The target is a GNAT family acetyltransferase from Paenibacillus.

Target sequence: MNIRPIQPSDNSAIEQVIRECLIEFGGNREGLAWADESMRDLYSYYNEADNRAYWIVEESGTVLGGCGIAPFAGSEQVCELQKMYLISATRGTGIAAELLQTALAFAGQHYKQCYLETLQTMGAANRFYNKHGFTALKEPFGGSEHFACDAWYIKDLFCFS

Starting minibinder sequence: KQYYLSTPSYEEVKAMTKEEYLETAALYIEALAEVEDEDDRARLIRMFKTLIELYAKYLKENQ

Structure prediction before any mutation:
């Protein structure tokens, strides 16, 4: 499995993976990523600015999932980990951890904190973020647009020369 | 050269050698010596405290 930046040719495949994951969890509704306008062209959204990025997990030309980093609510200091989804066949391979570290390395170059929103019912995701040094919050950061999410996490970042 | 620090997890701390831990701690001390912004300093202290607490937990579990 390989981790690389998204390319325009990935747009259809990654959208399909994300939507299939969301359907599996009952997340195909308003107030979640399902309704995001960026869903139809992730490449353009994440390449619109130097402080955005999306990475693809692939194997032999097949898109298996990905995740992205973008400003949270227009912040220059807080990013959001977005659209982190992987097909079930990737479980137990360690690739989710590698993908997260790729995203966090990028986030550390541009931001002071990484924020994310998810669902309490996604037990594996909640355990994964806790295991990787994210701290659960009791409420969302202001400016959240995913109003159906009920679990929130933060991780501190620091970059110096 | 730029250095990147983030809040460590226990799994990351368990994977560190003693040398890697000391090198990471030294980076925190260097960052603290250079940081001027009060909010940046508080964040860095919070991160460093987490590293120390997790490493102490690791040592305790492996006695």
């Amino acid at each position: 499995m390989n981790i690389r930046p998204i390319q325009p040719s990935d747009n259809s495949a990654i959208e399909q993976v994300i939507r299939e994951c969301l359907i599996e969890f009952g997340g195909n509704r308003e107030g979640l990523a399902w309704a995001d306008e960026s869903m139809r062209d992730l490449y353009s959204y994440y390449n619109e600015a130097d402080n955005r990025a999306y990475w693809i997990v692939e194997e032999s030309g097949t898109v298996l999932g990905g995740c992205g980093i973008a400003p949270f609510a227009g912040s220059e200091q807080v990013c959001e980990l977005q659209k982190m989804y992987l097909i079930s066949a990737t479980r137990g391979t360690g690739i989710a951890a590698e993908l997260l570290q790729t995203a966090l390395a990028f986030a550390g170059q541009h931001y002071k904190q990484c924020y994310l929103e998810t669902l309490q019912t996604m037990g594996a995701a909640n355990r994964f973020y806790n295991k990787h040094g994210f701290t659960a919050l009791k409420e969302p950061f202001g400016g959240s647009e995913h109003f159906a999410c009920d679990a929130w996490y933060i991780k501190d970042l620091f970059c110096f020369s | 050269k730029q250095y990147y620090l983030s809040t460590p997890s226990y799994e990351e701390v368990k994977a560190m050698t003693k040398e890697e831990y000391l090198e990471t701690a030294a980076l925190y001390i260097e960052a603290l010596a250079e940081v001027e912004d009060e909010d940046d300093r508080a964040r860095l202290i919070r991160m460093f405290k987490t590293l120390i607490e997790l490493y102490a937990k690791y040592l305790k579990e492996n006695q």

All structures and binding outcomes here are computed predictions, not lab measurements.

The first candidate gives the binder phenylalanine in place of Leu5, alanine in place of Thr7 and lysine in place of Met47. Leu5 pairs its backbone with target Phe158 and rests on Phe160, Thr7 makes backbone hydrogen bonds to target Lys155 and Asp156, and Met47 covers target Asp156, Leu157 and Phe158. Relative to the starting design, these changes are predicted to strongly disfavor complex formation. No reliable bound arrangement emerges, so the cause is unclear, and the starting design stays.

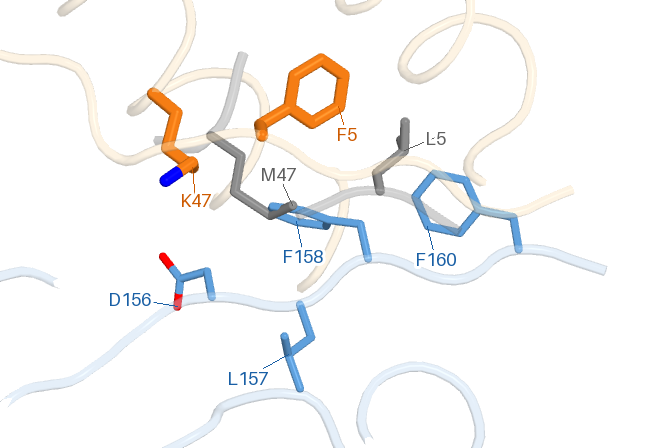
Lysine in place of Met47 and phenylalanine in place of Leu5, with old side chains gray, new ones orange, and target Asp156, Leu157, Phe158 and Phe160 blue. Only one of the repeated predictions is pictured each time, with dashes for its possible hydrogen bonds; a bond that most other predictions lack is treated as absent in the text.

The next candidate has methionine in place of Lys1, valine in place of Tyr4 and tryptophan in place of Ala31. Lys1 grazes target Phe160 and Ser161, Tyr4 lies against target Gly108, Gln109 and Cys159, and Ala31 meets target Phe160. Set against the starting design, this variant is a much weaker predicted binder and is dropped. Its placement is uncertain, though valine may cover too little surface, or tryptophan may crowd target Phe160.

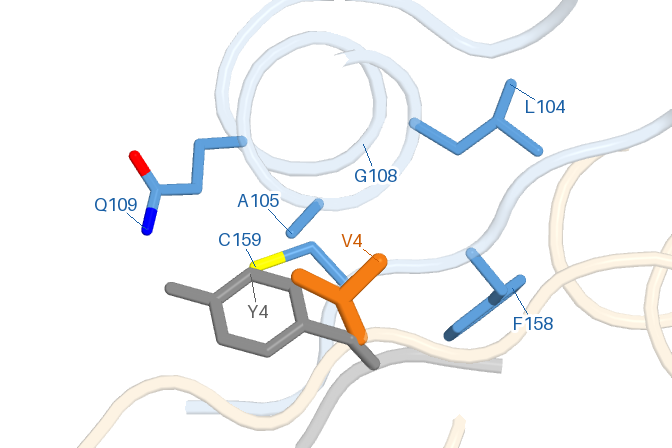
Valine in place of Tyr4, near target Gly108, Gln109 and Cys159.

In the binder's third helix, Leu44 sits against target Phe158. Should the binder carry isoleucine in place of Leu44, its affinity is expected to hold about steady. Isoleucine touches the same ring, which gains contact with binder Leu5 and loses it with binder Met47. Either aliphatic shape seems adequate, and the change is not kept.

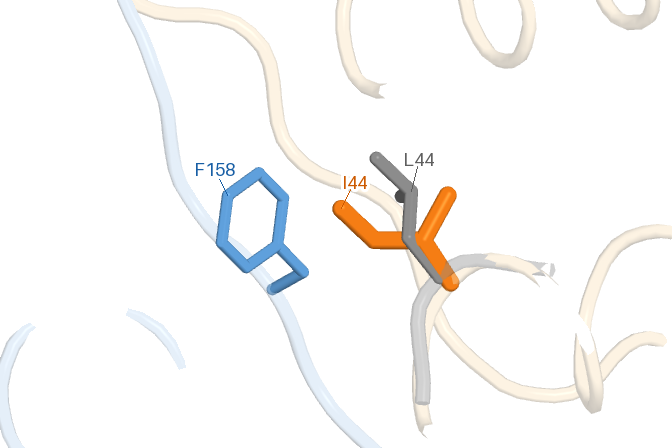
Isoleucine in place of Leu44, beside target Phe158.

Another candidate puts asparagine in place of Pro8, a binder loop residue that brushes target Gly133. Relative to the starting design, the change is predicted to favor complex formation, making this the best design so far. Asn8 touches target Gly133 just as lightly, so contacts do not explain the gain. Removing proline's ring may let the loop settle more comfortably.

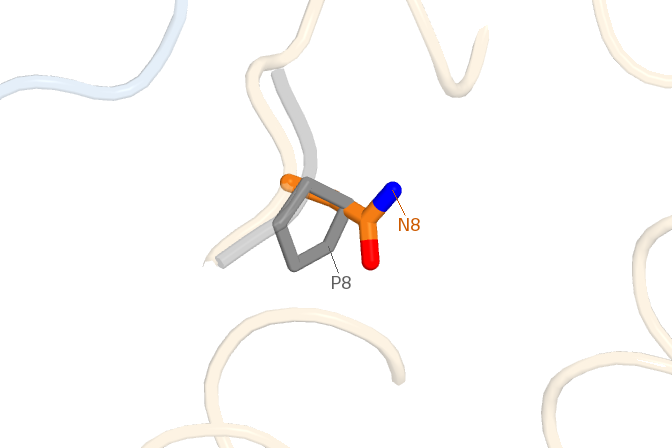
Asparagine in place of Pro8, with no target residue near enough to draw.

With Asn8 kept, the binder receives isoleucine in place of Leu44 and leucine in place of Arg46. Leu44 contacts target Phe158, and Arg46 forms a salt bridge with target Asp156. Set against the best design so far, this variant is modelled as a far weaker binder and is discarded. The binder shifts: Ile44 still reaches target Phe158, but Leu46 finds no lasting partner, and Arg43 and Met47 each lose some packing. Since isoleucine was tolerated earlier, Leu46 or the combination is the likelier cause.

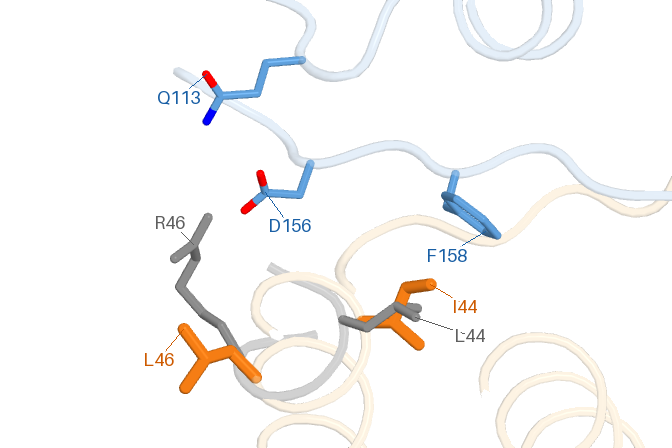
Isoleucine in place of Leu44 and leucine in place of Arg46, with target Gln113, Asp156 and Phe158.

Phenylalanine in place of Leu5 is now tried alone, where the binder's strand pairs with target Phe158 and leans on Phe160. Should the binder carry this change, its predicted affinity will fall sharply, so leucine stays. The complex cannot be modelled with confidence. A bulky, rigid ring probably fits poorly beside the target's phenylalanines, and may have been enough to undo the first candidate.

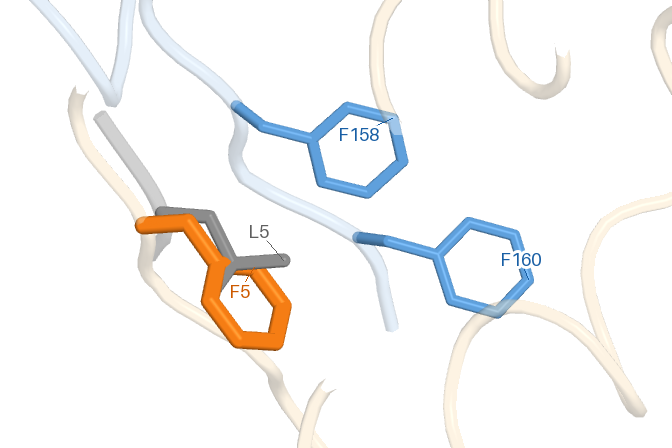
Phenylalanine in place of Leu5, next to target Phe158 and Phe160.

The following candidate has serine in place of Arg46, the binder's salt-bridge partner for target Asp156. Relative to the best design so far, the change seems to leave predicted complex formation essentially unaffected, and it is not adopted. Ser46 makes no consistent contact, while binder Tyr4 gains a hydrogen bond to target Gln109. The salt bridge thus looks dispensable, and its loss alone is unlikely to explain the earlier result with leucine.

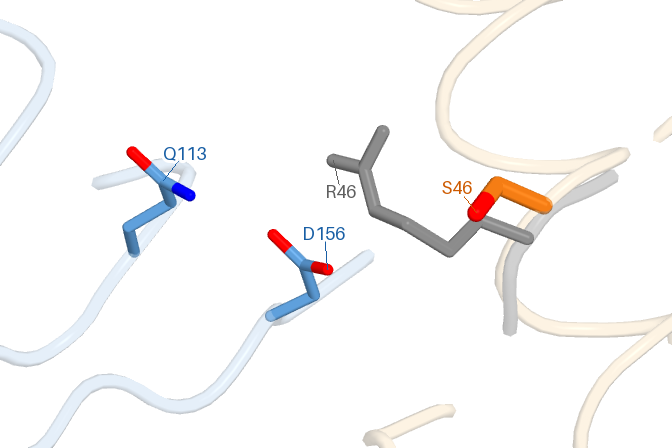
Serine in place of Arg46, with target Gln113 and Asp156.

Next come lysine in place of Gln2, which lies against target Cys159, and glutamine in place of Thr50, a third-helix residue with no regular target contact. This variant is a stronger predicted binder than the best design so far, and both changes are carried forward. Lys2 stays on target Cys159, and Gln50 just reaches target Thr135. Binder Thr7 also gains a hydrogen bond to the backbone of target Gly133 and contact with Asp156. A better seated loop may be the benefit, but neither change can be credited separately.

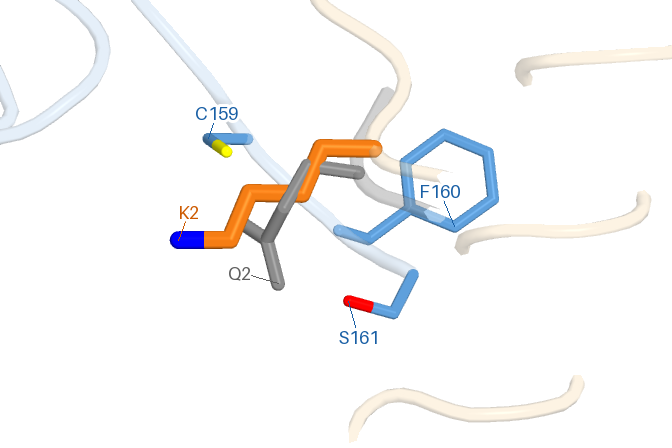
Lysine in place of Gln2, beside target Cys159, Phe160 and Ser161.

Binder Arg43 presses against target Lys112, Asp156 and Phe158 and hydrogen-bonds to the backbone of Leu157, with its positive charge close to the lysine's. Should the binder carry glutamate in place of Arg43, its affinity is predicted to fall steeply, so arginine is retained. No dependable complex is obtained. Although glutamate removes the like-charge pairing, it cannot donate that hydrogen bond and may repel target Asp156, which plausibly costs more.

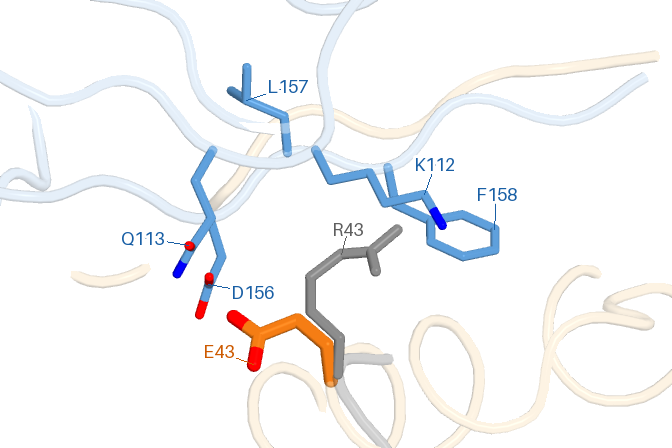
Glutamate in place of Arg43, overlaid on the earlier design's pose, with target Lys112, Asp156, Leu157 and Phe158.

A further candidate combines valine in place of Leu5 with leucine in place of Glu34. Leu5 lies along target Phe158 and Phe160, while Glu34, in the second helix, skims target Phe160 and Ser161. Relative to the best design so far, the pair is computed to strongly disfavor complex formation and is set aside. Val5 loses the backbone pairing and instead meets target Ala105, Gly108 and Cys159, while Leu34 has no stable contact. Binder Tyr4 also leaves target Gln109 and Cys159, suggesting that the strand has slipped out of position.

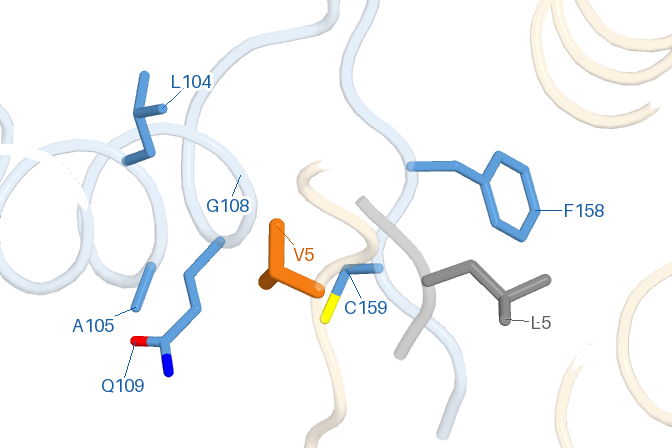
Valine in place of Leu5, with the old binder overlaid on the new pose, near target Ala105, Gly108 and Cys159.

The binder then takes proline in place of Lys2, which rests on target Cys159, and serine in place of Asn8, which grazes target Gly133. Set against the best design so far, this variant is a weaker predicted binder and is not kept. Pro2 only brushes target Cys159, Phe160 and Ser161, Ser8 remains marginal, and binder Arg43 loses contact with target Phe158. Proline may constrain the approach to the strand, though serine could also contribute.

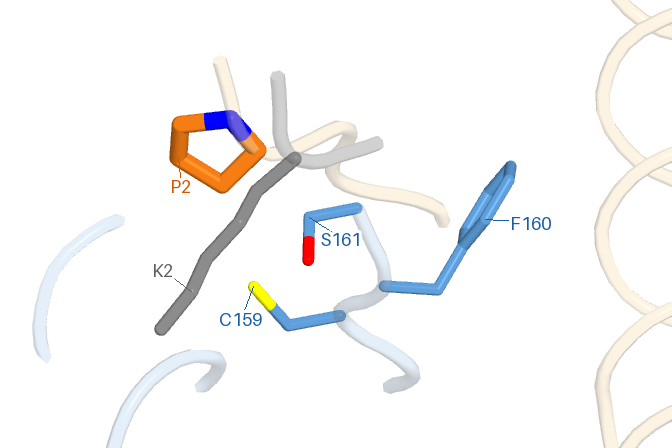
Proline in place of Lys2, with target Cys159, Phe160 and Ser161.

Another pairing is isoleucine in place of Leu5 and glutamine in place of Asn8. The leucine engages target Phe158 and Phe160, and the asparagine lightly touches target Gly133. Should the binder carry both, its expected affinity will fall, so neither is adopted. Both new residues preserve those contacts, and binder Ser6 even gains one with target Leu157, leaving the decline unexplained. Isoleucine's branching near the backbone may fit less well, but its effect is not isolated.

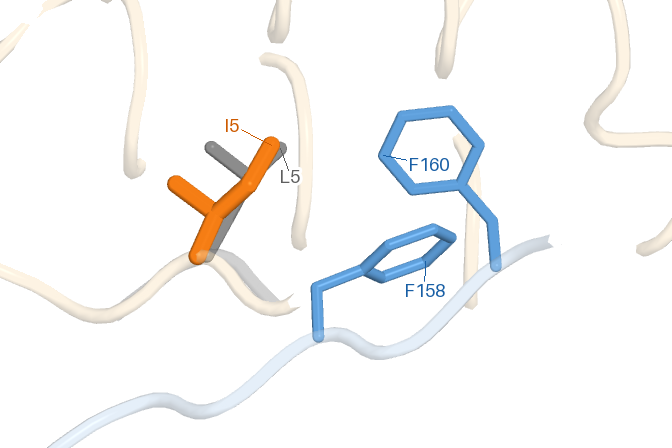
Isoleucine in place of Leu5, beside target Phe158 and Phe160.

On the binder's strand, Tyr4 spreads across target Gly108, Gln109 and Cys159. Relative to the best design so far, asparagine in place of Tyr4 is predicted to heavily disfavor complex formation, and tyrosine stays. The variant has no trustworthy placement on the target. A short polar side chain probably cannot cover the helix surface left open by target Gly108.

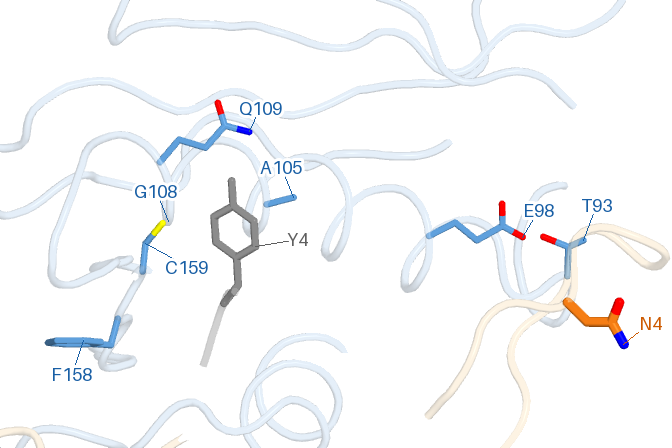
Asparagine in place of Tyr4, overlaid on the earlier design's pose, near target Ala105, Gly108, Gln109 and Cys159.

The next candidate has glutamate in place of Lys18, a residue of the binder's second helix with no persistent target contact. Set against the best design so far, it is modelled as a roughly equivalent binder and is not carried forward. Glu18 does not engage the target either, which is probably why reversing the charge matters little.

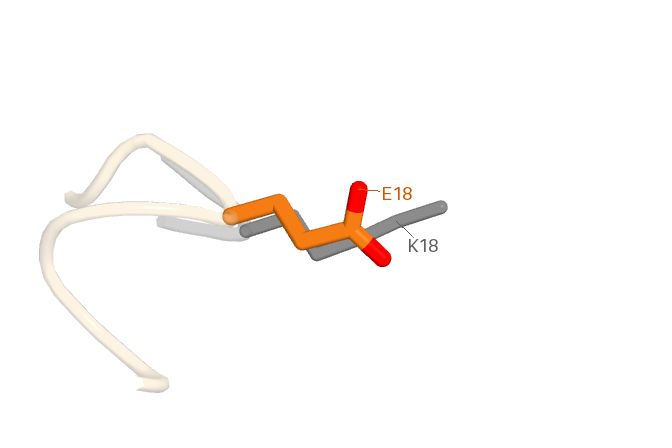
Glutamate in place of Lys18, with no target residue within drawing range.

Binder Glu12, in the first helix, leans on target His132, and binder Met47 lies over the target strand around Asp156 and Leu157. Should the binder carry lysine in place of Glu12 and serine in place of Met47, its computed affinity will drop greatly. Both are discarded, and no convincing complex is available to inspect. Serine would give up methionine's long nonpolar surface, a plausible cost, though the charge reversal may share the blame.

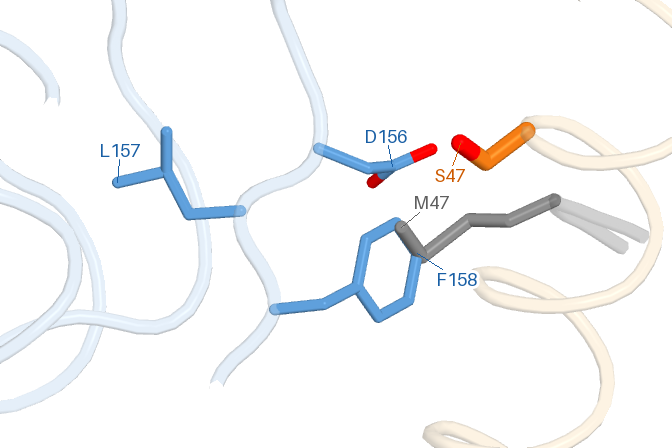
Serine in place of Met47, with target Asp156, Leu157 and Phe158.

The following candidate has threonine in place of Tyr4, alanine in place of Thr7 and lysine in place of Glu23. Tyr4 covers target Gly108, Gln109 and Cys159, Thr7 hydrogen-bonds to target Gly133, Lys155 and Asp156, and Glu23 has no regular target partner. Relative to the best design so far, the set is predicted to strongly disfavor complex formation and is dropped. Thr4 merely skims target Phe158 and Cys159, and Lys23 remains unengaged. Ala7 keeps the backbone bonds but loses the bond to target Gly133 and the packing against Asp156. Reduced side-chain contact at positions 4 and 7 is the likely cost.

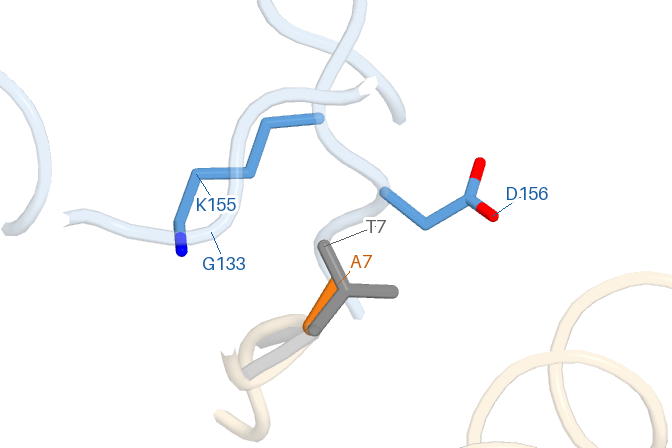
Alanine in place of Thr7, with target Gly133, Lys155 and Asp156.

Another candidate brings methionine in place of Tyr4, lysine in place of Glu34 and arginine in place of Lys57. Tyr4 sits on target Gly108, Gln109 and Cys159, Glu34 grazes target Phe160 and Ser161, and Lys57 has no lasting contact. Set against the best design so far, this variant is a stronger predicted binder, and all three changes are kept. Met4 lies along the target helix at Leu104, Ala105 and Gly108, Lys34 hydrogen-bonds to the backbone of target Ser161, and Arg57 remains unengaged. The new contacts may outweigh the packing lost between binder Lys2 and target Cys159 and between binder Arg43 and target Phe158, though no single change can claim the gain.

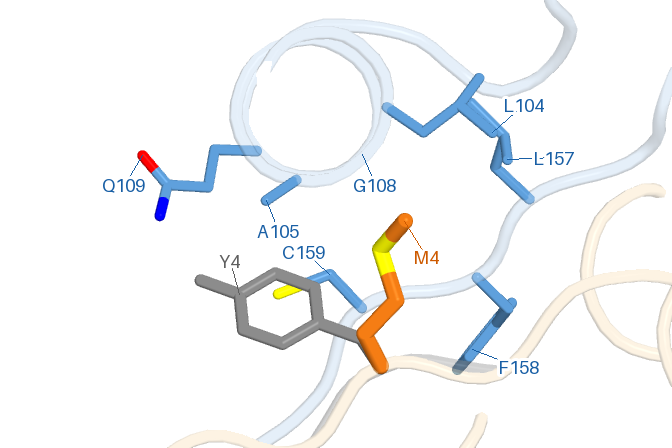
Methionine in place of Tyr4, near target Leu104, Ala105, Gly108, Gln109 and Cys159.

This candidate is the best overall and is predicted to bind far better than the starting design, with a confidently modelled interface. It differs from the start by carrying Lys2, Met4, Asn8, Lys34, Gln50 and Arg57.

Final sequence: KKYMLSTNSYEEVKAMTKEEYLETAALYIEALAKVEDEDDRARLIRMFKQLIELYARYLKENQ

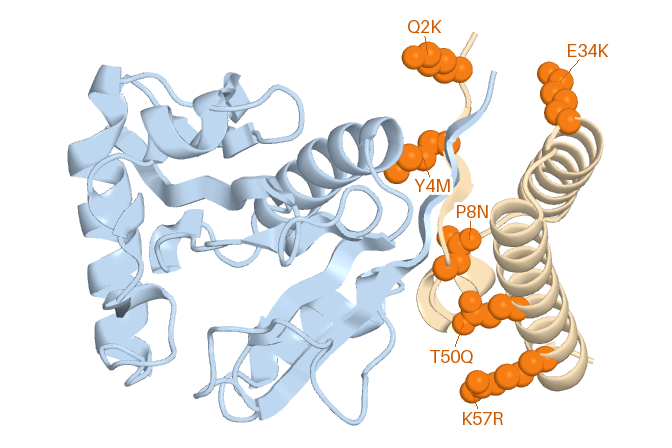
The whole final complex, with the target pale blue, the binder pale orange and side chains that differ from the start as orange spheres.

The predictions favor a binder that pairs with the target's C-terminal strand, joining the backbones of binder Tyr3, Leu5 and Thr7 to target Phe160, Phe158 and Asp156. Mostly nonpolar binder side chains surround the two rings: Leu5, Leu27 and Ala31 at target Phe160, and Ala31, Val35, Leu44 and Met47 at target Phe158. Leucine is preferred at binder position 5, while position 44 also accepts isoleucine as a lone change. Position 4 appears to need a long or broad, largely nonpolar side chain, such as methionine or tyrosine, to reach the target helix.

Around this core, the predictions favor keeping Arg43, which hydrogen-bonds to the backbone of target Leu157 near the salt bridge between binder Asp40 and target Lys112. They prefer asparagine to proline at binder position 8. Binder Thr7, Lys34 and Met47 look useful, although those positions were only changed alongside others, whereas the Arg46 salt bridge can be given up for serine.

The clearest things to avoid in the binder are phenylalanine at position 5, asparagine at 4 and glutamate at 43, each of which alone greatly weakens predicted binding. Proline at 2, valine or threonine at 4, valine or isoleucine at 5, leucine at 46, and lysine or serine at 47 also warrant caution, though that evidence comes from combined changes.